# Nanobody edits against a CYTH domain-containing protein

The target was a CYTH domain-containing protein from the Patescibacteria group.

Target sequence: MKLHFKGQYQSNPRMLMRRCSYAEIRTREVSYARRLGGLEYPRFHAYVELTDDGFTVNLHLDQKRPSYGTHTAHSGEYEGELVESEGRRIKTVIEGMRLKK

Starting nanobody, numbered sequentially along the chain: QVQLQESGGGLVQAGGSLRLSCAASGRINSNAFMAWFRQTPGKEREFVAAISLSSGSTLYADSVKGRLTISRGNAKNTVSLQMNVLKPDDTAVYYCAAIQVRGPGQYTYWGQGTQVTVSS

Here is the predicted structure of the unmutated complex.
Amino acid sequence: MKLHFKGQYQSNPRMLMRRCSYAEIRTREVSYARRLGGLEYPRFHAYVELTDDGFTVNLHLDQKRPSYGTHTAHSGEYEGELVESEGRRIKTVIEGMRLKK
Amino acid sequence: QVQLQESGGGLVQAGGSLRLSCAASGRINSNAFMAWFRQTPGKEREFVAAISLSSGSTLYADSVKGRLTISRGNAKNTVSLQMNVLKPDDTAVYYCAAIQVRGPGQYTYWGQGTQVTVSS
């Protein structure tokens, strides 16, 4: 699920993700995660990209640590609904921090 | 300050059914998730199912899809796990968890666990 945020906000995207309760993960590239349970997985996982007029948040759900041979072919309607609900929450939080000039 | 109490564990024959319940006391906000995890001796605790308290959206581990169902209970801040077609491999201590967000912080609370034993 990809969210598009256009215009200017009170903080940079890193801080906006922290306000959504996402923790930064630094591996090969920077990403953000919010746990669904008491362990590292399952989690919401997000990548943030800057664009000409704002930024995007690409949100998905990880059920377990990445491994070979695992494919999300049956990350079906339940996972889609859960990701969409989380996306709406993120959108509400970030849009609440939009600058009004 | 959040306490979780599991109930409903016990001994059941393979193919049988069991219903676990978990009640949370204390303050639980509307964006919280409640979840079930399970653990066998010598293994890491594994995810079973989660539910959003606000939307009712659910998530299941592949190993339990179609057999176990998480739902919100009638009482506030209560979830249940309906366990059908139980297998010996489902034998474990089942833990309830509550995960909530307060500002930039994420807080996780665990119950004490309830034993489920599936005999052949």

All structures and binding effects are computational predictions, and none was measured experimentally.

## P104Y

P104Y, in CDR3, was predicted to enhance affinity relative to the starting design, which had no reliable binding pose. The new Tyr104 hydrogen-bonded to and lay against target Arg19, while its backbone hydrogen-bonded to target Ser21. Unlike proline, tyrosine offers a backbone NH and a long side chain with a polar tip, which may have helped anchor the loop. The edit was kept.

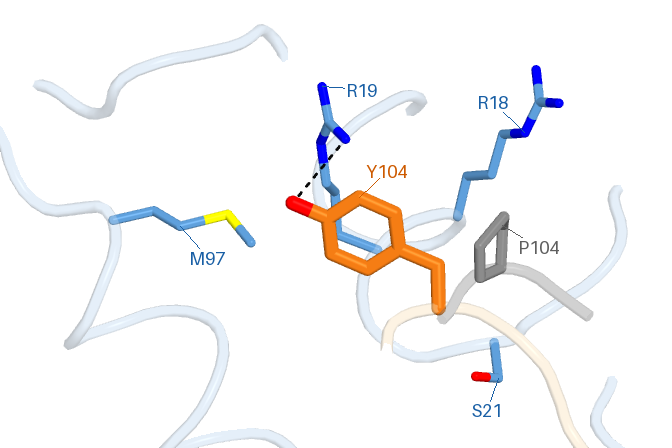
P104Y is shown with target Arg18, Arg19 and Ser21, with the old side chain gray, the new one orange and target residues blue. Only one of the repeated predictions is pictured each time, with dashes for its possible hydrogen bonds; the text goes by what most predictions agree on, which may be fewer bonds.

## Y104D

Carrying Y104D, the modelled complex appeared less stable than the best design so far. No dependable pose remained. Although its charge suits arginine, aspartate may have been too short to replace the contacts of Tyr104 with target Arg19.

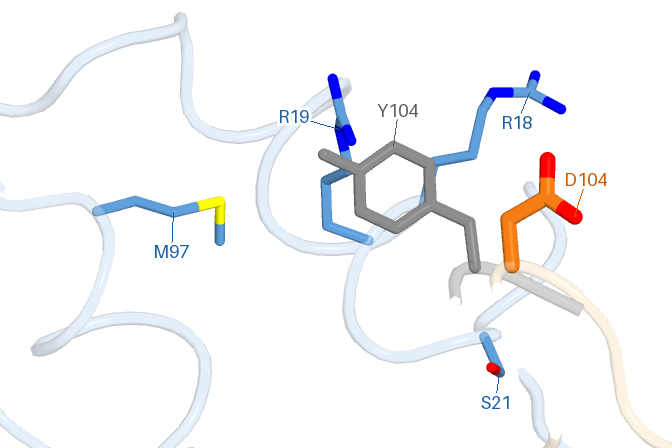
Y104D is shown with target Arg18, Arg19 and Ser21.

## S57Q

With S57Q, in CDR2, the predicted grip on the target loosened sharply. Ser57 had hydrogen-bonded to the side chain and backbone of target Glu81 and rested against Glu81 and Leu82. The variant could not be placed with confidence, suggesting little room for glutamine so close to this target helix.

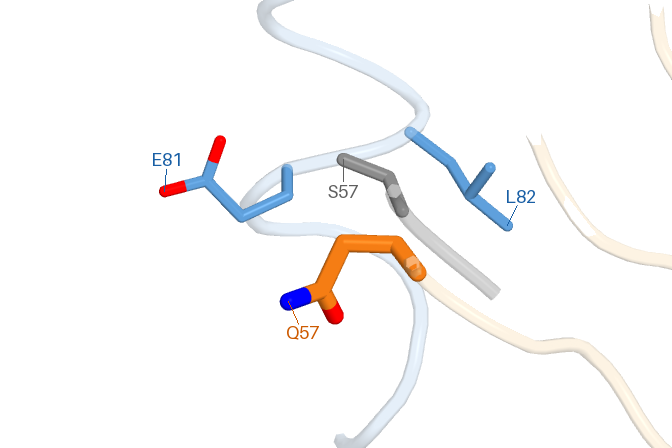
S57Q is shown with target Glu81 and Leu82.

## F33G

F33G, in CDR1, was predicted to reduce affinity greatly. Phe33 had sat against a hydrophobic patch formed by target Leu36, Phe44 and Leu82. Glycine presumably left this patch uncovered, and the pose became uncertain.

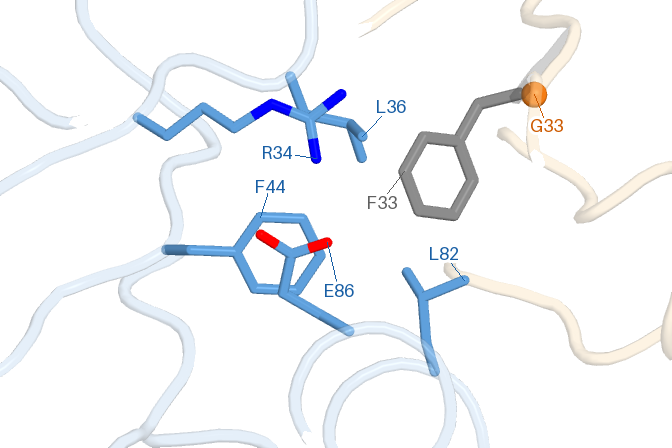
F33G, laid onto the earlier design's pose, is shown with target Leu36, Phe44 and Leu82.

## F33W

Carrying F33W, the modelled complex appeared far less stable than the best design so far. Tryptophan preserved the aromatic character of Phe33 but gave no reliable pose. The patch around target Phe44 seemed to need a hydrophobic side chain of limited bulk.

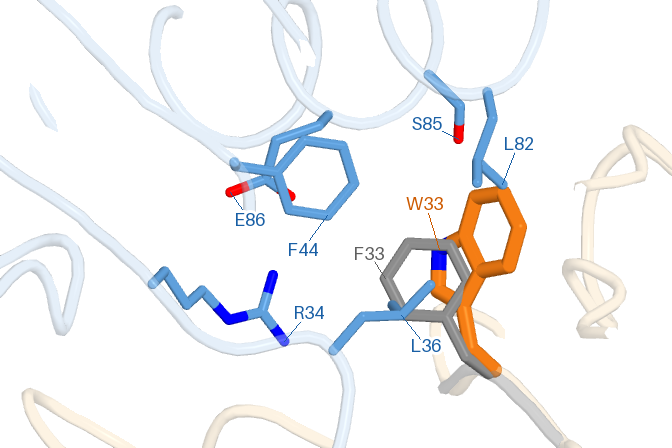
F33W, laid onto the earlier design's pose, is shown with target Leu36, Phe44 and Leu82.

## S52N and V101W

With S52N in CDR2 and V101W in CDR3, the computed grip loosened greatly. Ser52 had only grazed target Leu82 and Ser85, and Val101 had made light contact with target Ser21, Arg34 and Arg89. Enlarging both left no trustworthy pose. Crowding was a possible cause, but the effects of the edits could not be separated.

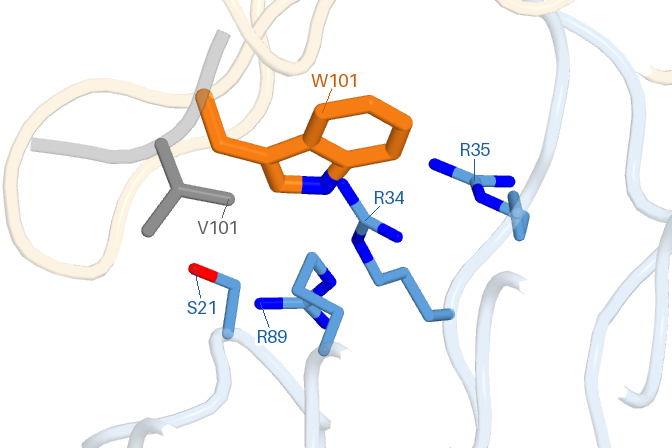
V101W is shown with target Ser21, Arg34 and Arg89.

## Y104E

Y104E was predicted to roughly preserve affinity. Glu104 replaced tyrosine's hydrogen bond to target Arg19 with salt bridges to Arg18 and Arg19, retaining the packing on Arg19 and the backbone bond to target Ser21. Binder Phe37, Val101 and Thr108 also gained contacts with target Gly37, Arg34 and Gly38, respectively. Glutamate has the same charge as aspartate, so its extra length probably explained the difference between them. With no clear gain, Tyr104 was retained.

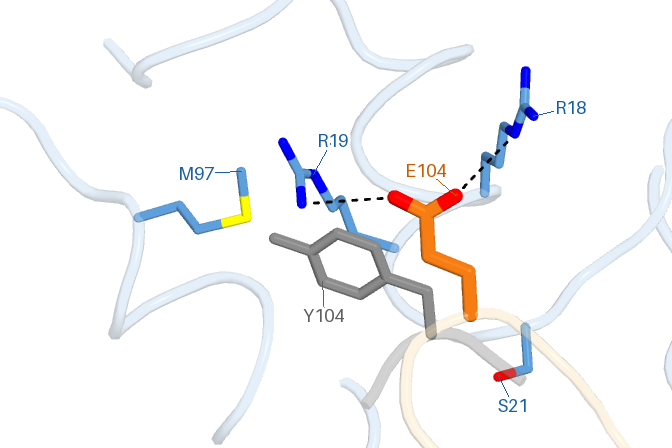
Y104E is shown with target Arg18, Arg19 and Ser21.

## I99L

Carrying I99L, in CDR3, the modelled complex appeared less stable than the best design so far. Ile99 had touched target Gly37, and Leu99 touched both Gly37 and Leu36. The broader contact did not account for the decline.

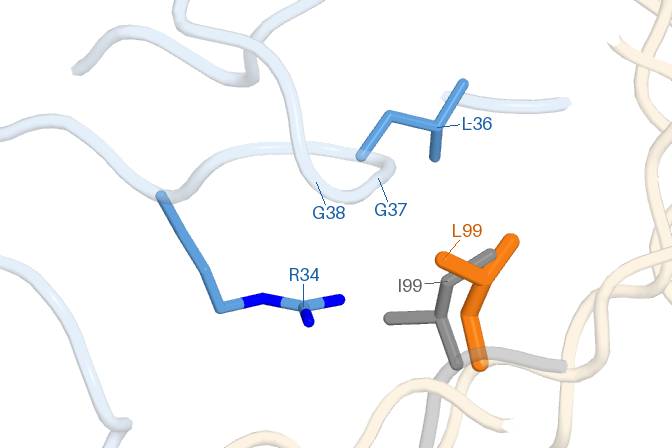
I99L is shown with target Leu36 and Gly37.

## S57K and Y104Q

With S57K and Y104Q, the predicted grip loosened. Lys57 still lay against target Glu81 and Leu82 but exchanged serine's hydrogen bonds for a salt bridge to Glu81, and binder Ser55 gained a hydrogen bond to target Ser85. Gln104 hydrogen-bonded to target Arg18 but lost tyrosine's contacts with target Arg19 and Ser21. The new bonds apparently did not offset the losses, though neither edit was tested alone.

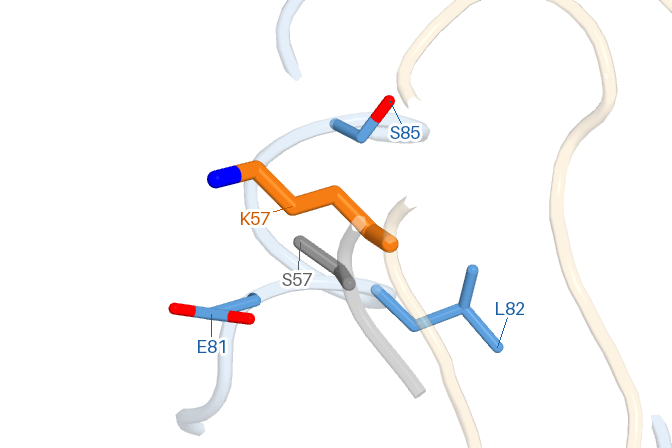
S57K is shown with target Glu81, Leu82 and Ser85.

## I99L and Y104N

I99L with Y104N was predicted to reduce affinity. The earlier contacts of Ile99 with target Gly37, and of Tyr104 with target Arg19 and Ser21, gave way to an uncertain pose. I99L alone had been unfavorable but still gave a defined pose, so asparagine, which is as short as aspartate, may have contributed to its loss.

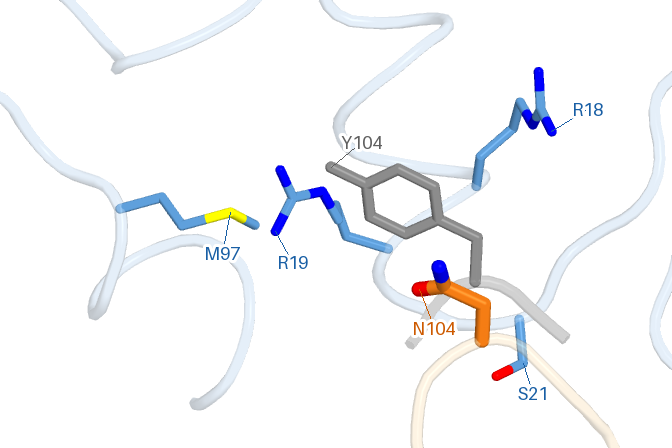
Y104N is shown with target Arg18, Arg19 and Ser21.

## L59W

Carrying L59W, in CDR2, the modelled complex appeared far less stable than the best design so far. Leu59 had nestled among target Pro42, Leu61, Gln63, Tyr78 and Leu82. Tryptophan gave no convincing pose, probably because its broad ring did not match this largely nonpolar site.

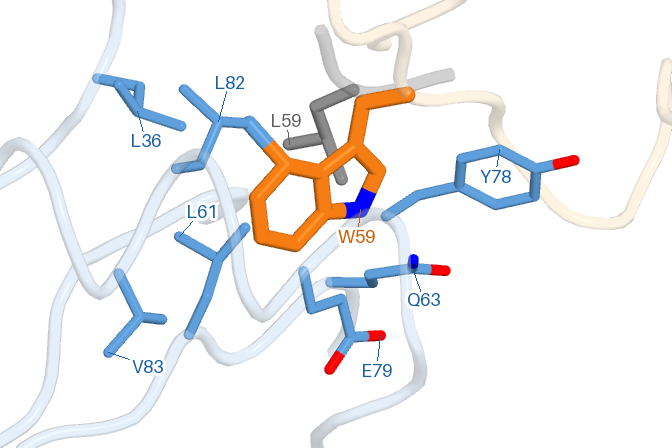
L59W is shown with target Leu61, Gln63, Tyr78 and Leu82.

## I99D

With I99D, the predicted grip tightened. Asp99 kept isoleucine's contact with target Gly37 and added a salt bridge to target Arg34, while binder Gln106 lost its hydrogen bond to that arginine. Binder Asn31, Phe37 and Val101 gained contacts with target Arg89, Gly37 and Arg34, respectively. A small acidic group seemed to suit this polar spot better than isoleucine or leucine. The edit was carried forward alongside P104Y.

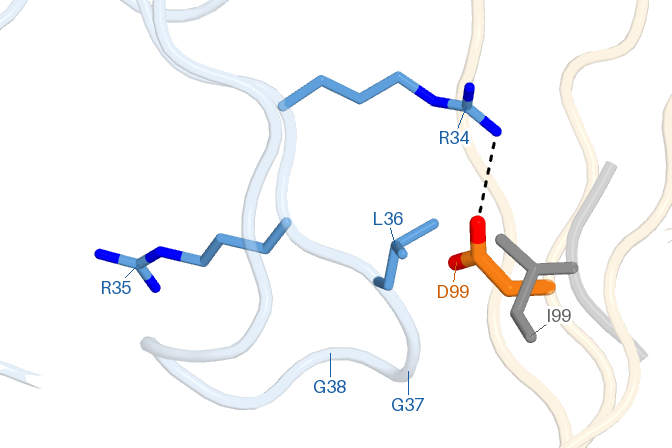
I99D is shown with target Arg34 and Gly37.

## S52Y

S52Y was predicted to reduce affinity relative to the best design so far. Whereas Ser52 had only brushed target Leu82, Tyr52 hydrogen-bonded to target Arg34 and Glu86 and lay against Leu82, Ser85 and Glu86. Binder Ser55 and Ser57 gained hydrogen bonds to target Ser85, and binder Trp110 reached target Leu39. However, binder Phe33 lost contact with target Leu82, and binder Val101 with target Arg34. The larger ring may have made its contacts at the expense of more useful ones.

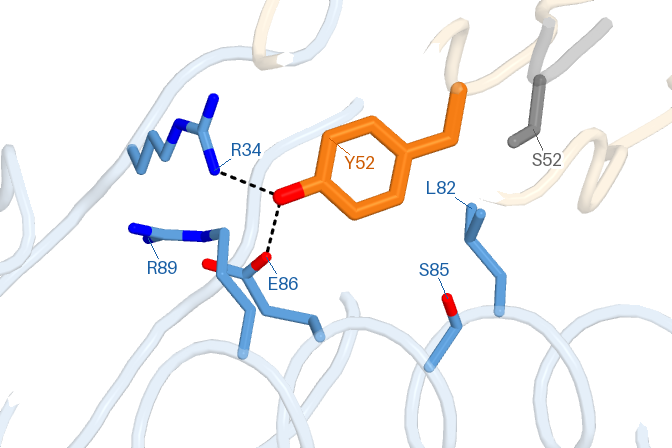
S52Y is shown with target Arg34, Leu82, Ser85 and Glu86.

## Y104D in the Asp99 background

Carrying Y104D, the modelled complex appeared far less stable than the best design so far. Tyr104 had rested on target Arg19, with its backbone bonded to target Ser21. Aspartate again left the pose unresolved, consistent with a need for greater reach.

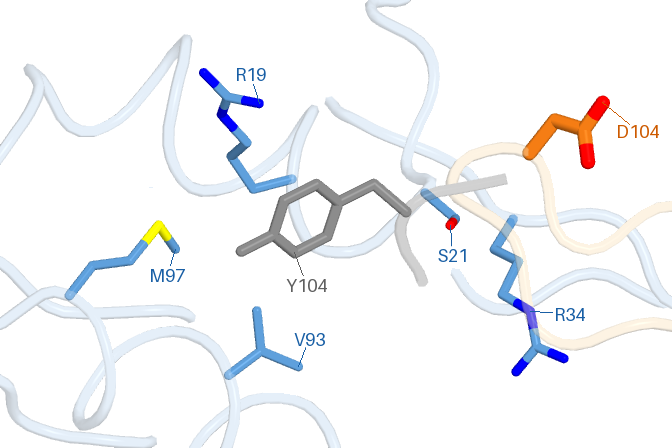
Y104D, laid onto the earlier design's pose, is shown with target Arg19 and Ser21.

## L59M

With L59M, the computed grip loosened markedly. Leu59 had contacted target Pro42, Leu61, Gln63, Glu79 and Leu82, whereas the variant had no reliable pose. Methionine is similar in size and also hydrophobic, so this result and that of L59W suggested a preference for leucine's compact, branched shape.

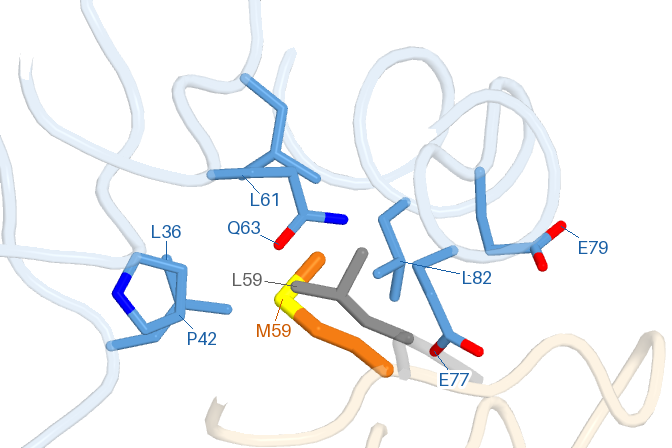
L59M is shown with target Pro42, Leu61, Gln63 and Leu82.

## F33I and S57G

F33I with S57G was predicted to enhance affinity. Ile33 retained phenylalanine's contacts with target Phe44 and Leu82, though not Leu36. Gly57 only skimmed target Glu81 and Leu82, where serine had packed. Binder Ser52 gained a hydrogen bond to target Ser85, the backbone of binder Tyr60 bonded to target Gln63, and binder Val101 reached target Arg89. Binder Leu59 and Thr108 lost contact with target Pro42 and Gly38, respectively.

The smaller residues may have let the nanobody settle more favorably against the target helix, but neither edit could be credited alone. Both were kept.

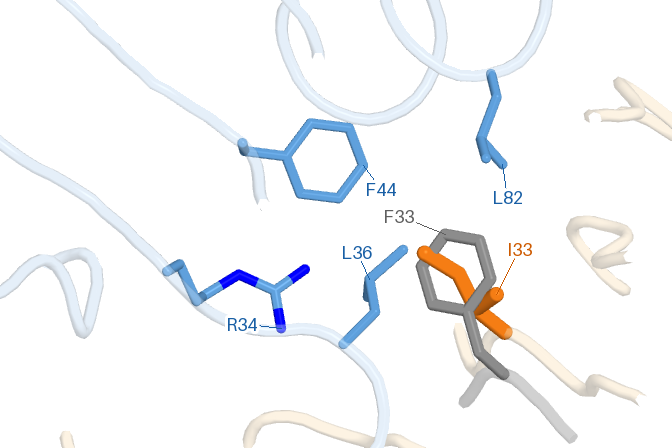
F33I is shown with target Leu36, Phe44 and Leu82.

## S54A and G57T

Carrying S54A and G57T, both in CDR2, the modelled complex appeared far less stable than the best design so far. Ser54 had lightly touched target Ser85, and Gly57 had skimmed target Glu81 and Leu82. The variant had no dependable pose. Threonine may have crowded the helix, as proposed for glutamine, but removal of the Ser54 hydroxyl could also have mattered.

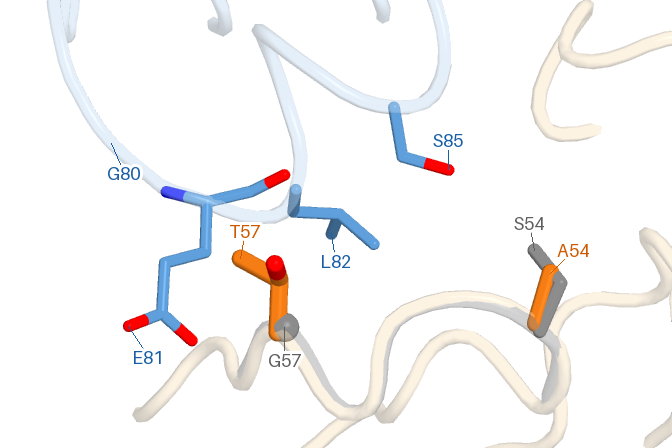
G57T and S54A, laid onto the earlier design's pose, are shown with target Glu81, Leu82 and Ser85.

## V101P

With V101P, the predicted grip tightened. Pro101 kept valine's contacts with target Arg34 and Arg89 but not Ser21. Binder Ser55 gained a hydrogen bond to target Ser85, and binder Thr58 bonded to target Glu81 through both side chain and backbone. The salt bridge from binder Asp99 to target Arg34 was lost, as was the backbone bond from binder Tyr104 to target Ser21. Proline may have held CDR3 in a favorable shape, although the contacts alone did not settle the cause. The edit was kept.

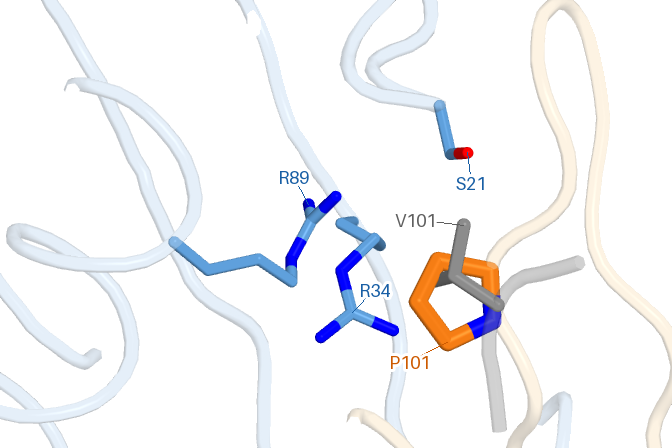
V101P is shown with target Ser21, Arg34 and Arg89.

## The final design

The best design overall carried F33I, S57G, I99D, V101P and P104Y. It had a confidently modelled interface and was predicted to bind far better than the starting design.

Final sequence: QVQLQESGGGLVQAGGSLRLSCAASGRINSNAIMAWFRQTPGKEREFVAAISLSSGGTLYADSVKGRLTISRGNAKNTVSLQMNVLKPDDTAVYYCAADQPRGYGQYTYWGQGTQVTVSS

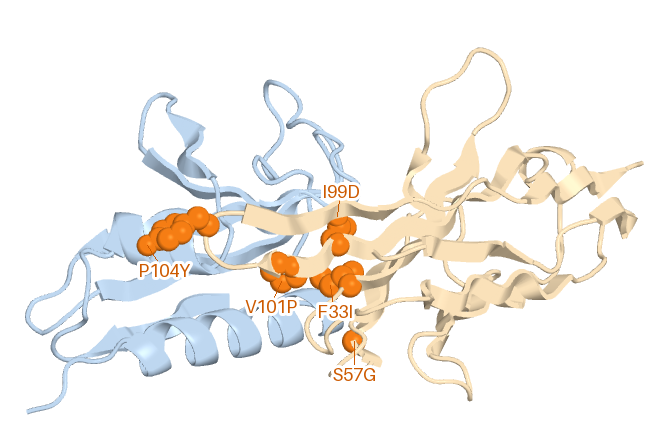
The whole final complex is shown with the target pale blue, the binder pale orange and the side chains that differ from the start as orange spheres.

## What the predictions favor against this target

The predictions favored medium-sized hydrophobic side chains over the target's nonpolar surface. In the final model, binder Ile33 covered target Leu36, Phe44 and Leu82, and binder Leu59 met target Leu61, Gln63 and Leu82. Glycine at 33, methionine at 59 and tryptophan at either were strongly disfavored. Framework Phe37, Phe47 and Trp110 added contacts along the target loop from Gly37 to Pro42.

Beside the target helix bearing Glu81 and Ser85, small CDR2 residues were favored. Binder Ser52 and Ser55 hydrogen-bonded to target Ser85, and binder Thr58 to target Glu81 and the backbone of Leu82. Every design with a residue larger than serine at 52 or 57 fared worse, though several carried a second edit.

In CDR3, position 104 favored a long side chain able to lie against target Arg19. Tyrosine, which finally also touched target Met15 and Arg18, and glutamate performed comparably. Aspartate was disfavored, as were asparagine and glutamine in paired edits. Position 99 favored aspartate over isoleucine or leucine; it ended up touching target Leu36 and hydrogen-bonding to the backbone of Gly37, so its salt bridge appeared dispensable. Position 101 favored compact proline against target Arg34 and Arg89, while the backbone of binder Arg102, Gly103 and Gly105 bonded to target Ser21 and binder Gln106 bonded to target Arg34. Overall, the predictions favored matching size and shape to each site over adding bulk or charge merely to gain contacts.